Side-chain replacements in a minibinder against a PLAT domain-containing protein

The target is a PLAT domain-containing protein, and the 63-residue binder addresses a site built from its strands and neighbouring loops.

Target sequence: MAIEWSTHVNTDFYGQDGDYKDNTEKVEFKSGREIEYLKNSLPKKKHTVNLWLKDTGTAKVDGKTEFQHFLDWYETTAKSGTVPCNLTDIITGSGTKQYKVKVTGWTGLRHKEVSLELTEA

Starting binder sequence: SMSLTEEDIQMIRKQARHLVRKNRHLSERERKRAVREYLLDFWEGFDEKAVLKAVDKYFEEAQ

This is the structural model for those sequences.
């Protein structure tokens, strides 16, 4: 059963530059390796992305910041990344895919930059 | 309204960079407007002039 993303949390994901460059720099190798890779690949696709979440008292909804809403959703609804979630396909920007969402860390004193691993379910 | 710290300004600059890339389909004028509006909303409750100064400085430095 796929769940839905929190209505209090944005989905403006952005990726790390290094991962994106590796994919585009291998166009010729990728053509040959993609054919061989498709023949032998069984693993789920994983993507590392980041998300900015508000976490100051100036932007609370129902007594919680966006970051607090996200952590509550992550722990209670997403079961800390074990339940697949419906999201827009992050590669194409359109259509729906199911991802298991795993928090890998965050930084920031006021607003947070949260690191996520999205695994295609 | 709250004042911006240096860490906040660094975050705004990083946000601006990624928002520009995300909105590359827009004209330059529309892209700047979209980035300014997004970051004013994201940083609501903070010094709006300081937020816009950081955003405008990013666009000036991109020249």
């Amino acid at each position: 059963m796929a769940i839905e993303w929190s209505t209090h949390v944005n989905t403006d994901f952005y990726g790390q530059d290094g991962d994106y460059k590796d994919n585009t720099e291998k166009v010729e190798f990728k053509s040959g390796r993609e054919i061989e890779y498709l023949k032998n690949s069984l693993p789920k696709k994983k993507h590392t992305v980041n998300l900015w979440l508000k976490d100051t008292g100036t932007a609370k909804v129902d007594g919680k910041t966006e970051f607090q809403h996200f952590l509550d959703w992550y722990e209670t609804t997403a079961k800390s990344g074990t339940v697949p979630c419906n999201l827009t396909d992050i590669i194409t920007g359109s259509g729906t895919k199911q991802y298991k969402v795993k928090v890998t860390g965050w930084t920031g004193l006021r607003h947070k930059e949260v690191s996520l691993e999205l695994t295609e379910a | 309204s709250m004042s911006l710290t240096e860490e906040d300004i660094q975050m705004i600059r990083k946000q601006a960079r990624h928002l520009v890339r995300k909105n590359r389909h827009l004209s330059e004028r529309e892209r700047k407007r979209a980035v300014r509006e997004y970051l004013l909303d994201f940083w609501e409750g903070f010094d709006e002039k300081a937020v816009l100064k950081a955003v405008d400085k990013y666009f000036e430095e991109a020249q």

On the target, strands supply W52, L53, K112 and E113, while loops supply D12, Y14, K54, T56, T58, A59 and L109 to H111. The binder meets them with two helices, its N-terminal loop and the loop after helix 2.

Structures and outcomes here are computed, with each verdict resting on a predicted interface score rather than an experiment. Each mutant is compared with the parent sequence, meaning the best design up to that point.

The first mutant pairs K14E in helix 1 with Y38K in helix 2, and is superior by the score. Binder position 14 gives up a salt bridge with target E113 and now only grazes target W52. At binder position 38, a hydrogen bond to target D12 becomes a salt bridge. A lysine plausibly suits that acidic loop, but the two effects cannot be separated. Both replacements enter the parent sequence.

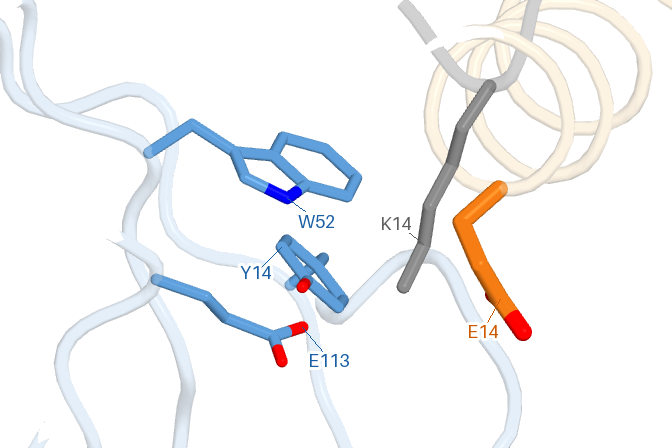
K14E near target Y14, W52 and E113, with the old side chain gray, the new one orange and target residues blue. Dashes in these pictures mark polar contacts in a single prediction; the text goes by what most predictions agree on, which may be fewer bonds.

R21V in helix 1 together with D41S in helix 2 is far inferior by the score. In the parent, binder R21 only brushes target D17, and the backbone of D41 hydrogen-bonds to target K54. The mutant cannot be placed reliably on the target. Valine and serine are both modest helix formers, so either could be responsible, and neither is kept.

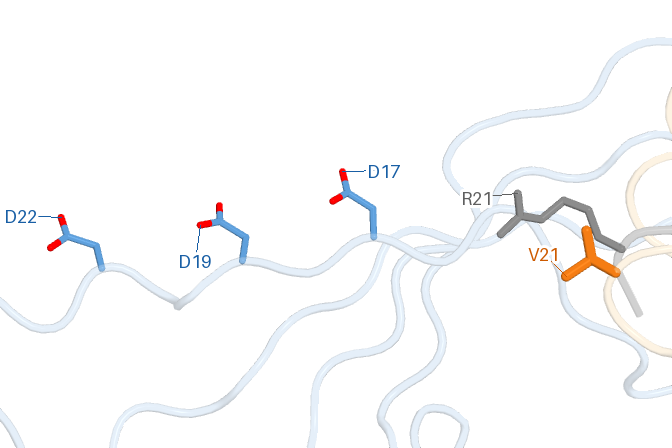
R21V with target D17, D19 and D22.

T5I, in the N-terminal loop, proves superior and is carried forward. The threonine scarcely reaches target R110, whereas isoleucine rests against it, probably using the nonpolar stretch of the arginine side chain. Elsewhere, binder E7 gains a hydrogen bond to the backbone of target L109. Target D12 also changes partners, losing its salt bridge with binder K38 and gaining a hydrogen bond with binder H18.

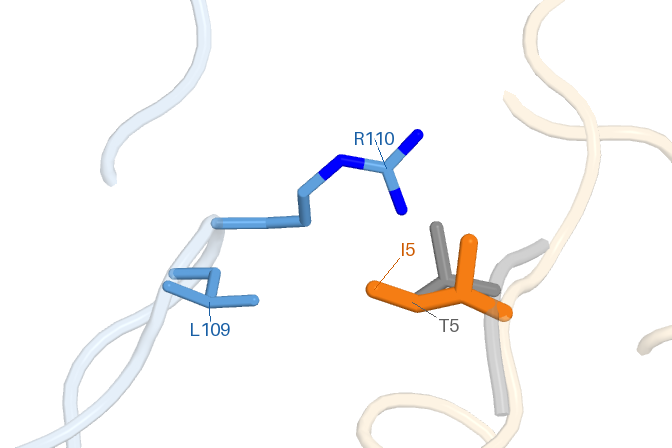
T5I with target L109 and R110.

With M11F in helix 1, the score is inferior to the parent's. The methionine lies against target W52 and H111, and the phenylalanine keeps both while reaching K112 and E113. However, binder H18 and K22 lose their bonds to target D12, although K38 regains its own. The rigid ring may fit less comfortably than a flexible chain, despite touching more residues. Methionine stays.

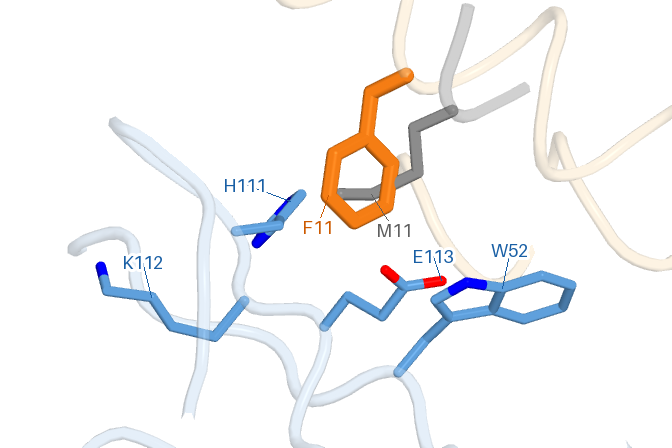
M11F with target W52, H111, K112 and E113.

W43D, in helix 2, comes out far inferior. The tryptophan sits against target H111, and with aspartate the model finds no dependable binding arrangement. A small, charged side chain presumably cannot replace that broad aromatic surface, and the binder's own packing may suffer too.

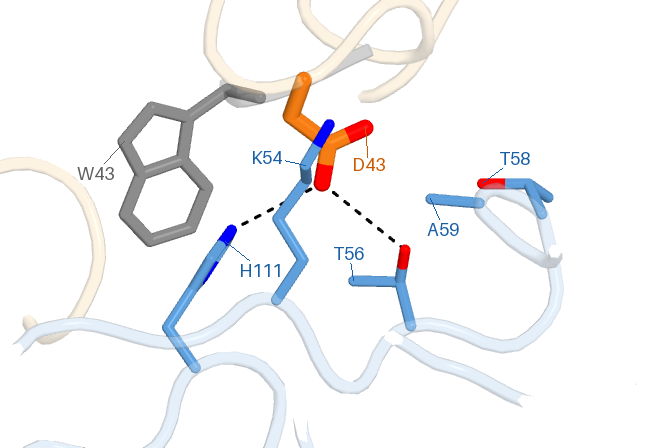
W43D with target K54, T56, T58, A59 and H111.

The score ranks F46L, in the loop after helix 2, far below the parent sequence. Leucine touches target T56 and R110 just as phenylalanine does. Binder E44 loses contact with target A59, and target D12 switches from binder H18 back to K38. These shifts hardly explain so large a drop, though a flat ring may fill this space better than a branched chain.

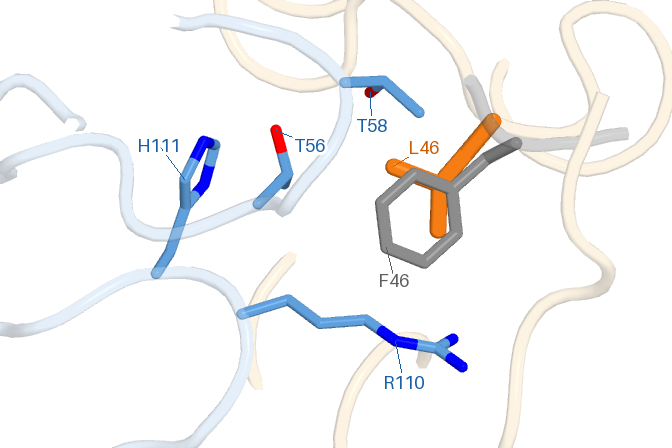
F46L with target T56, T58, R110 and H111.

G45L, in the same loop, leaves the score essentially level. The glycine only skims target T58, while leucine leans on both G57 and T58. Its neighbours adjust: binder E44 exchanges its backbone hydrogen bond to target T58 for a side-chain one and leaves A59, and binder F46 moves from target T56 to G57. Gains and losses seem to cancel, and the parent keeps glycine.

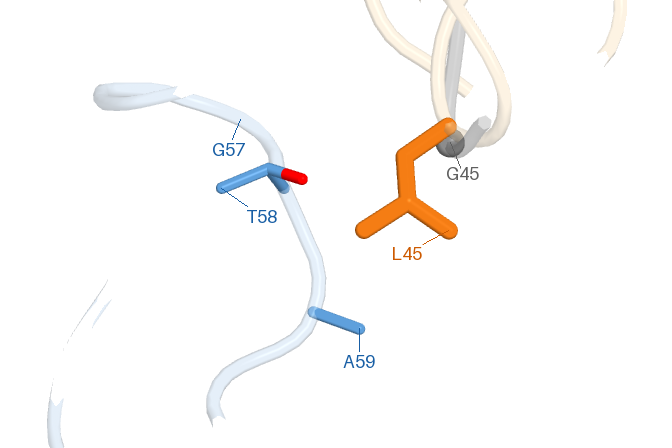
G45L with target G57, T58 and A59.

F42Y adds a hydroxyl in helix 2, and the mutant is far inferior by the score. The phenylalanine nestles among target W52, L53, K54 and H111. Tyrosine still contacts W52 and forms hydrogen bonds with target D12 and H111, but it leaves L53 and K54, and the whole binder shifts. Binder E7, M11 and H18 lose interactions with target L109, H111 and D12, respectively. Satisfying the hydroxyl apparently costs the original fit.

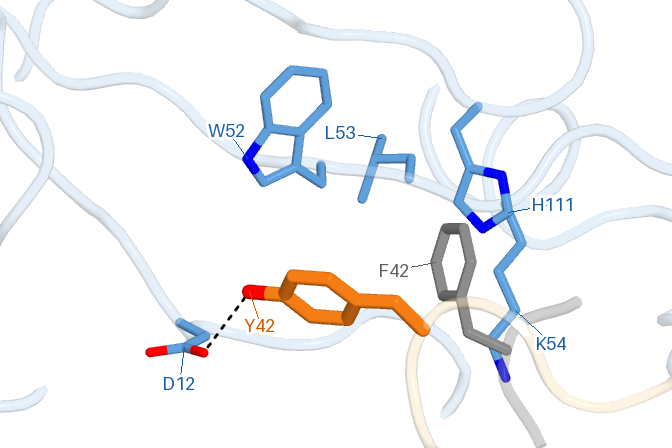
F42Y with target D12, W52, L53, K54 and H111.

Combining I5L in the N-terminal loop with K22N in helix 1 gives an inferior score. Leucine preserves the contact with target R110. Asparagine loses the lysine's salt bridge to target D12 and only brushes target Y14, G18 and D19. Binder H18 also releases D12, while K38 picks it up and R21 settles against target G18. The lost lysine is a reasonable suspect, but this pair does not isolate it.

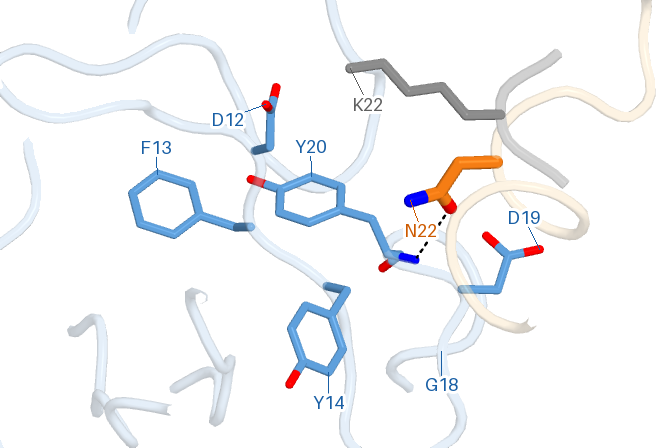
K22N with target D12, F13, Y14, G18, D19 and Y20.

M11I, back in helix 1, is inferior by a wide margin. Isoleucine retains target W52 but no longer reaches H111. Binder H18 also loses target D12 and W52, and binder F46 loses target T56. Taken with M11F, this suggests that the position needs methionine's long, unbranched shape as well as its hydrophobicity.

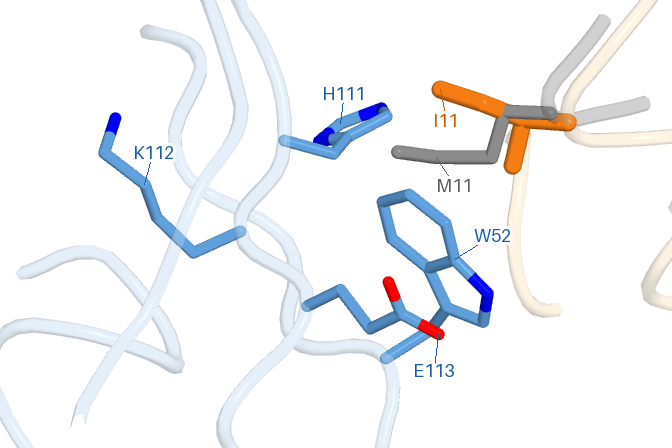
M11I with target W52, H111, K112 and E113.

L19K in helix 1 plus F46L in the loop after helix 2 makes a far inferior mutant. In the parent, binder L19 is at the fringe of target D12, and F46 contacts target T56 and R110. No trustworthy complex emerges for the mutant. Because F46L alone is already very costly, little can be concluded about the lysine.

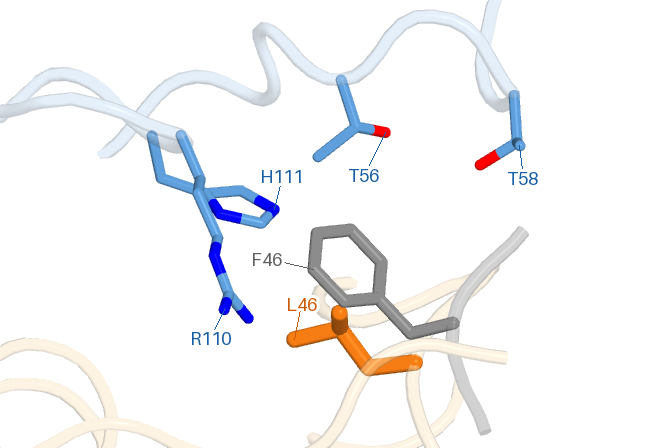
F46L with target T56, T58, R110 and H111.

For D41E in helix 2, the score is about unchanged. Glutamate keeps the hydrogen bond to target K54, as one would expect of a bond made through the binder's backbone. The longer side chain brings no evident benefit, so aspartate remains.

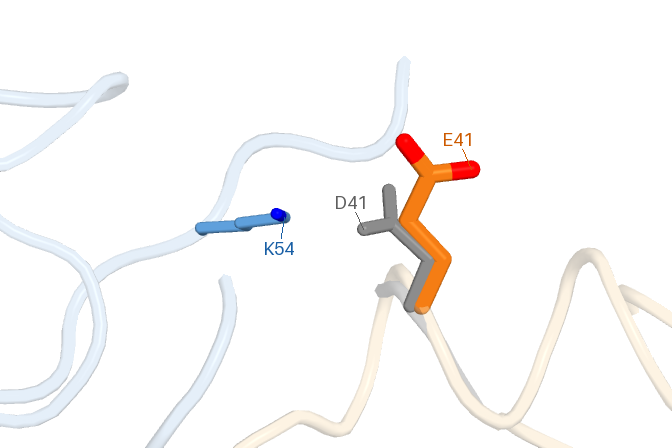
D41E with target K54.

F42V, next along helix 2, falls far below the parent by the score. Where phenylalanine contacts target W52, L53, K54 and H111, valine yields no convincing docked structure. It is probably too small to span them. With tyrosine also disfavored, the site appears to want both the size of the ring and its nonpolar tip.

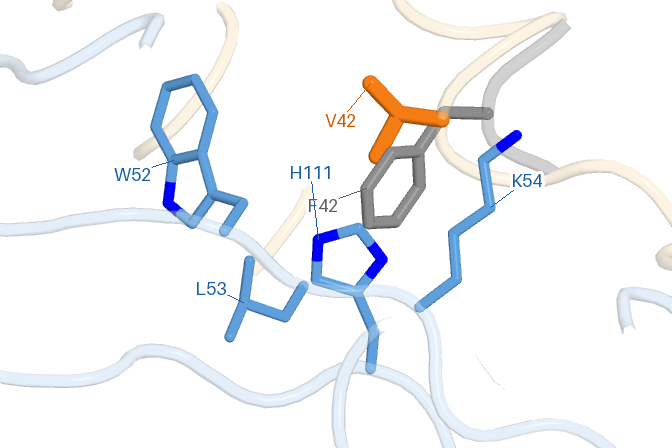
F42V with target W52, L53, K54 and H111.

E44Y, just after helix 2, is markedly inferior. The glutamate forms a salt bridge with target K54, makes a backbone hydrogen bond to T58 and touches A59. Tyrosine instead lies against target K54 and K60 and hydrogen-bonds with both, while binder D41 loses its backbone bond to K54. The new contacts seem a poor exchange for the charge pair and the hold on T58.

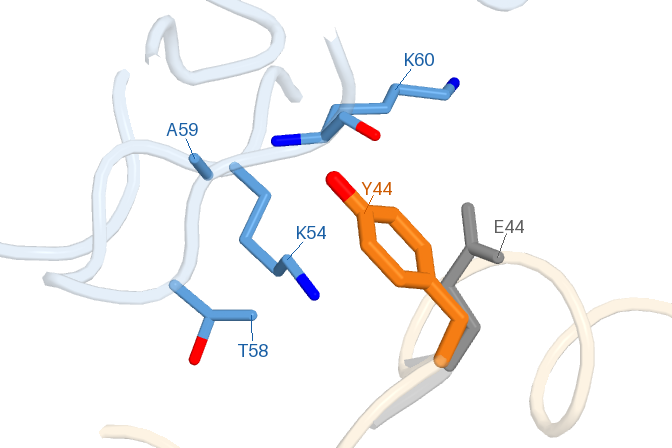
E44Y with target K54, T58, A59 and K60, the old binder laid onto the new pose.

A16V in helix 1 is superior by the score and joins the parent sequence. Neither alanine nor valine makes a persistent contact with the target, so the interface does not explain the gain. Better packing within the binder is one possibility.

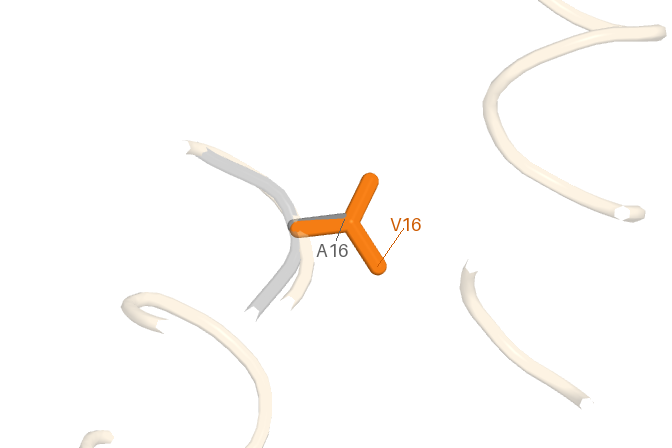
A16V, with no target residue close enough to be drawn.

W43D in helix 2, now on the parent carrying V16, is again far inferior. The tryptophan's contact with target H111 gives way to a complex that cannot be modelled with confidence, reinforcing the case for keeping this ring.

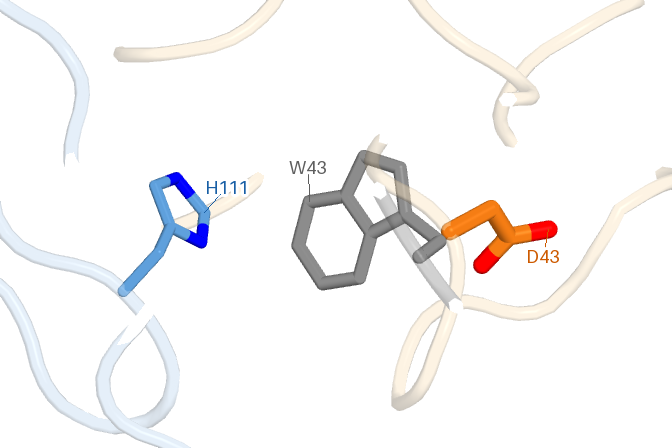
W43D with target H111.

E14D in helix 1 with D41Q in helix 2 scores on a par with the parent sequence. Either acid at binder position 14 only grazes target W52. Binder D41 has both a backbone hydrogen bond and a salt bridge with target K54 in this parent, whereas glutamine makes only glancing contact. Those bonds therefore look dispensable, unless the two replacements offset each other. Neither is adopted.

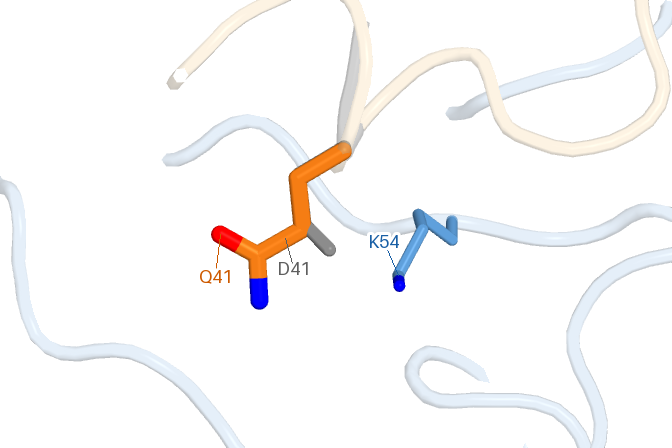
D41Q with target K54.

The best design overall carries T5I, K14E, A16V and Y38K. It is far superior to the starting binder by the score, and its interface is predicted with confidence.

Final binder sequence: SMSLIEEDIQMIREQVRHLVRKNRHLSERERKRAVREKLLDFWEGFDEKAVLKAVDKYFEEAQ

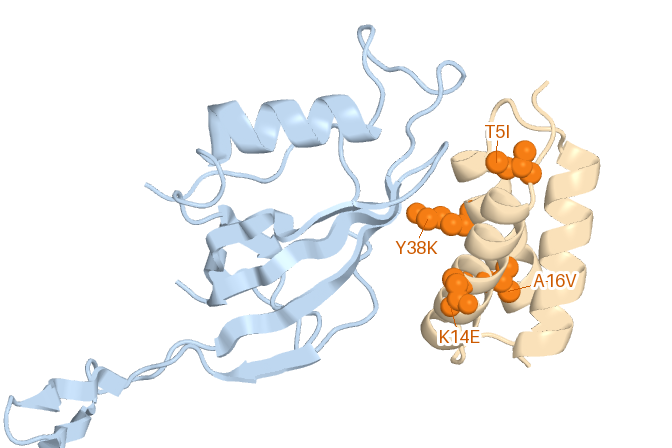
The whole final complex, with the target pale blue, the binder pale orange and side chains that differ from the start as orange spheres.

For this target, the predictions favor a closely fitted hydrophobic centre over target W52 and H111. On the binder, that means phenylalanine at 42, flexible methionine at 11, tryptophan at 43 and, nearby against target T56, phenylalanine at 46. Every replacement tried at these positions is inferior, even those that remain hydrophobic. Isoleucine at binder position 5 extends the nonpolar contact to target R110.

Around this centre, the modelled interface uses complementary polar groups. Binder D8 pairs with target R110, E44 with target K54, and H18 and K22 with target D12, while binder E7 bonds to the backbone of target L109. Of these, only E44 is replaced on its own, and the acid is strongly preferred to tyrosine. Binder V16 and the E14 and K38 pair are also favored, although none has a firm target contact in the final model, and positions 41 and 45 tolerate some variation. The predictions argue against shrinking the aromatic residues, adding a hydroxyl at 42 or a charge at 43, and accepting new contacts that displace the established ones.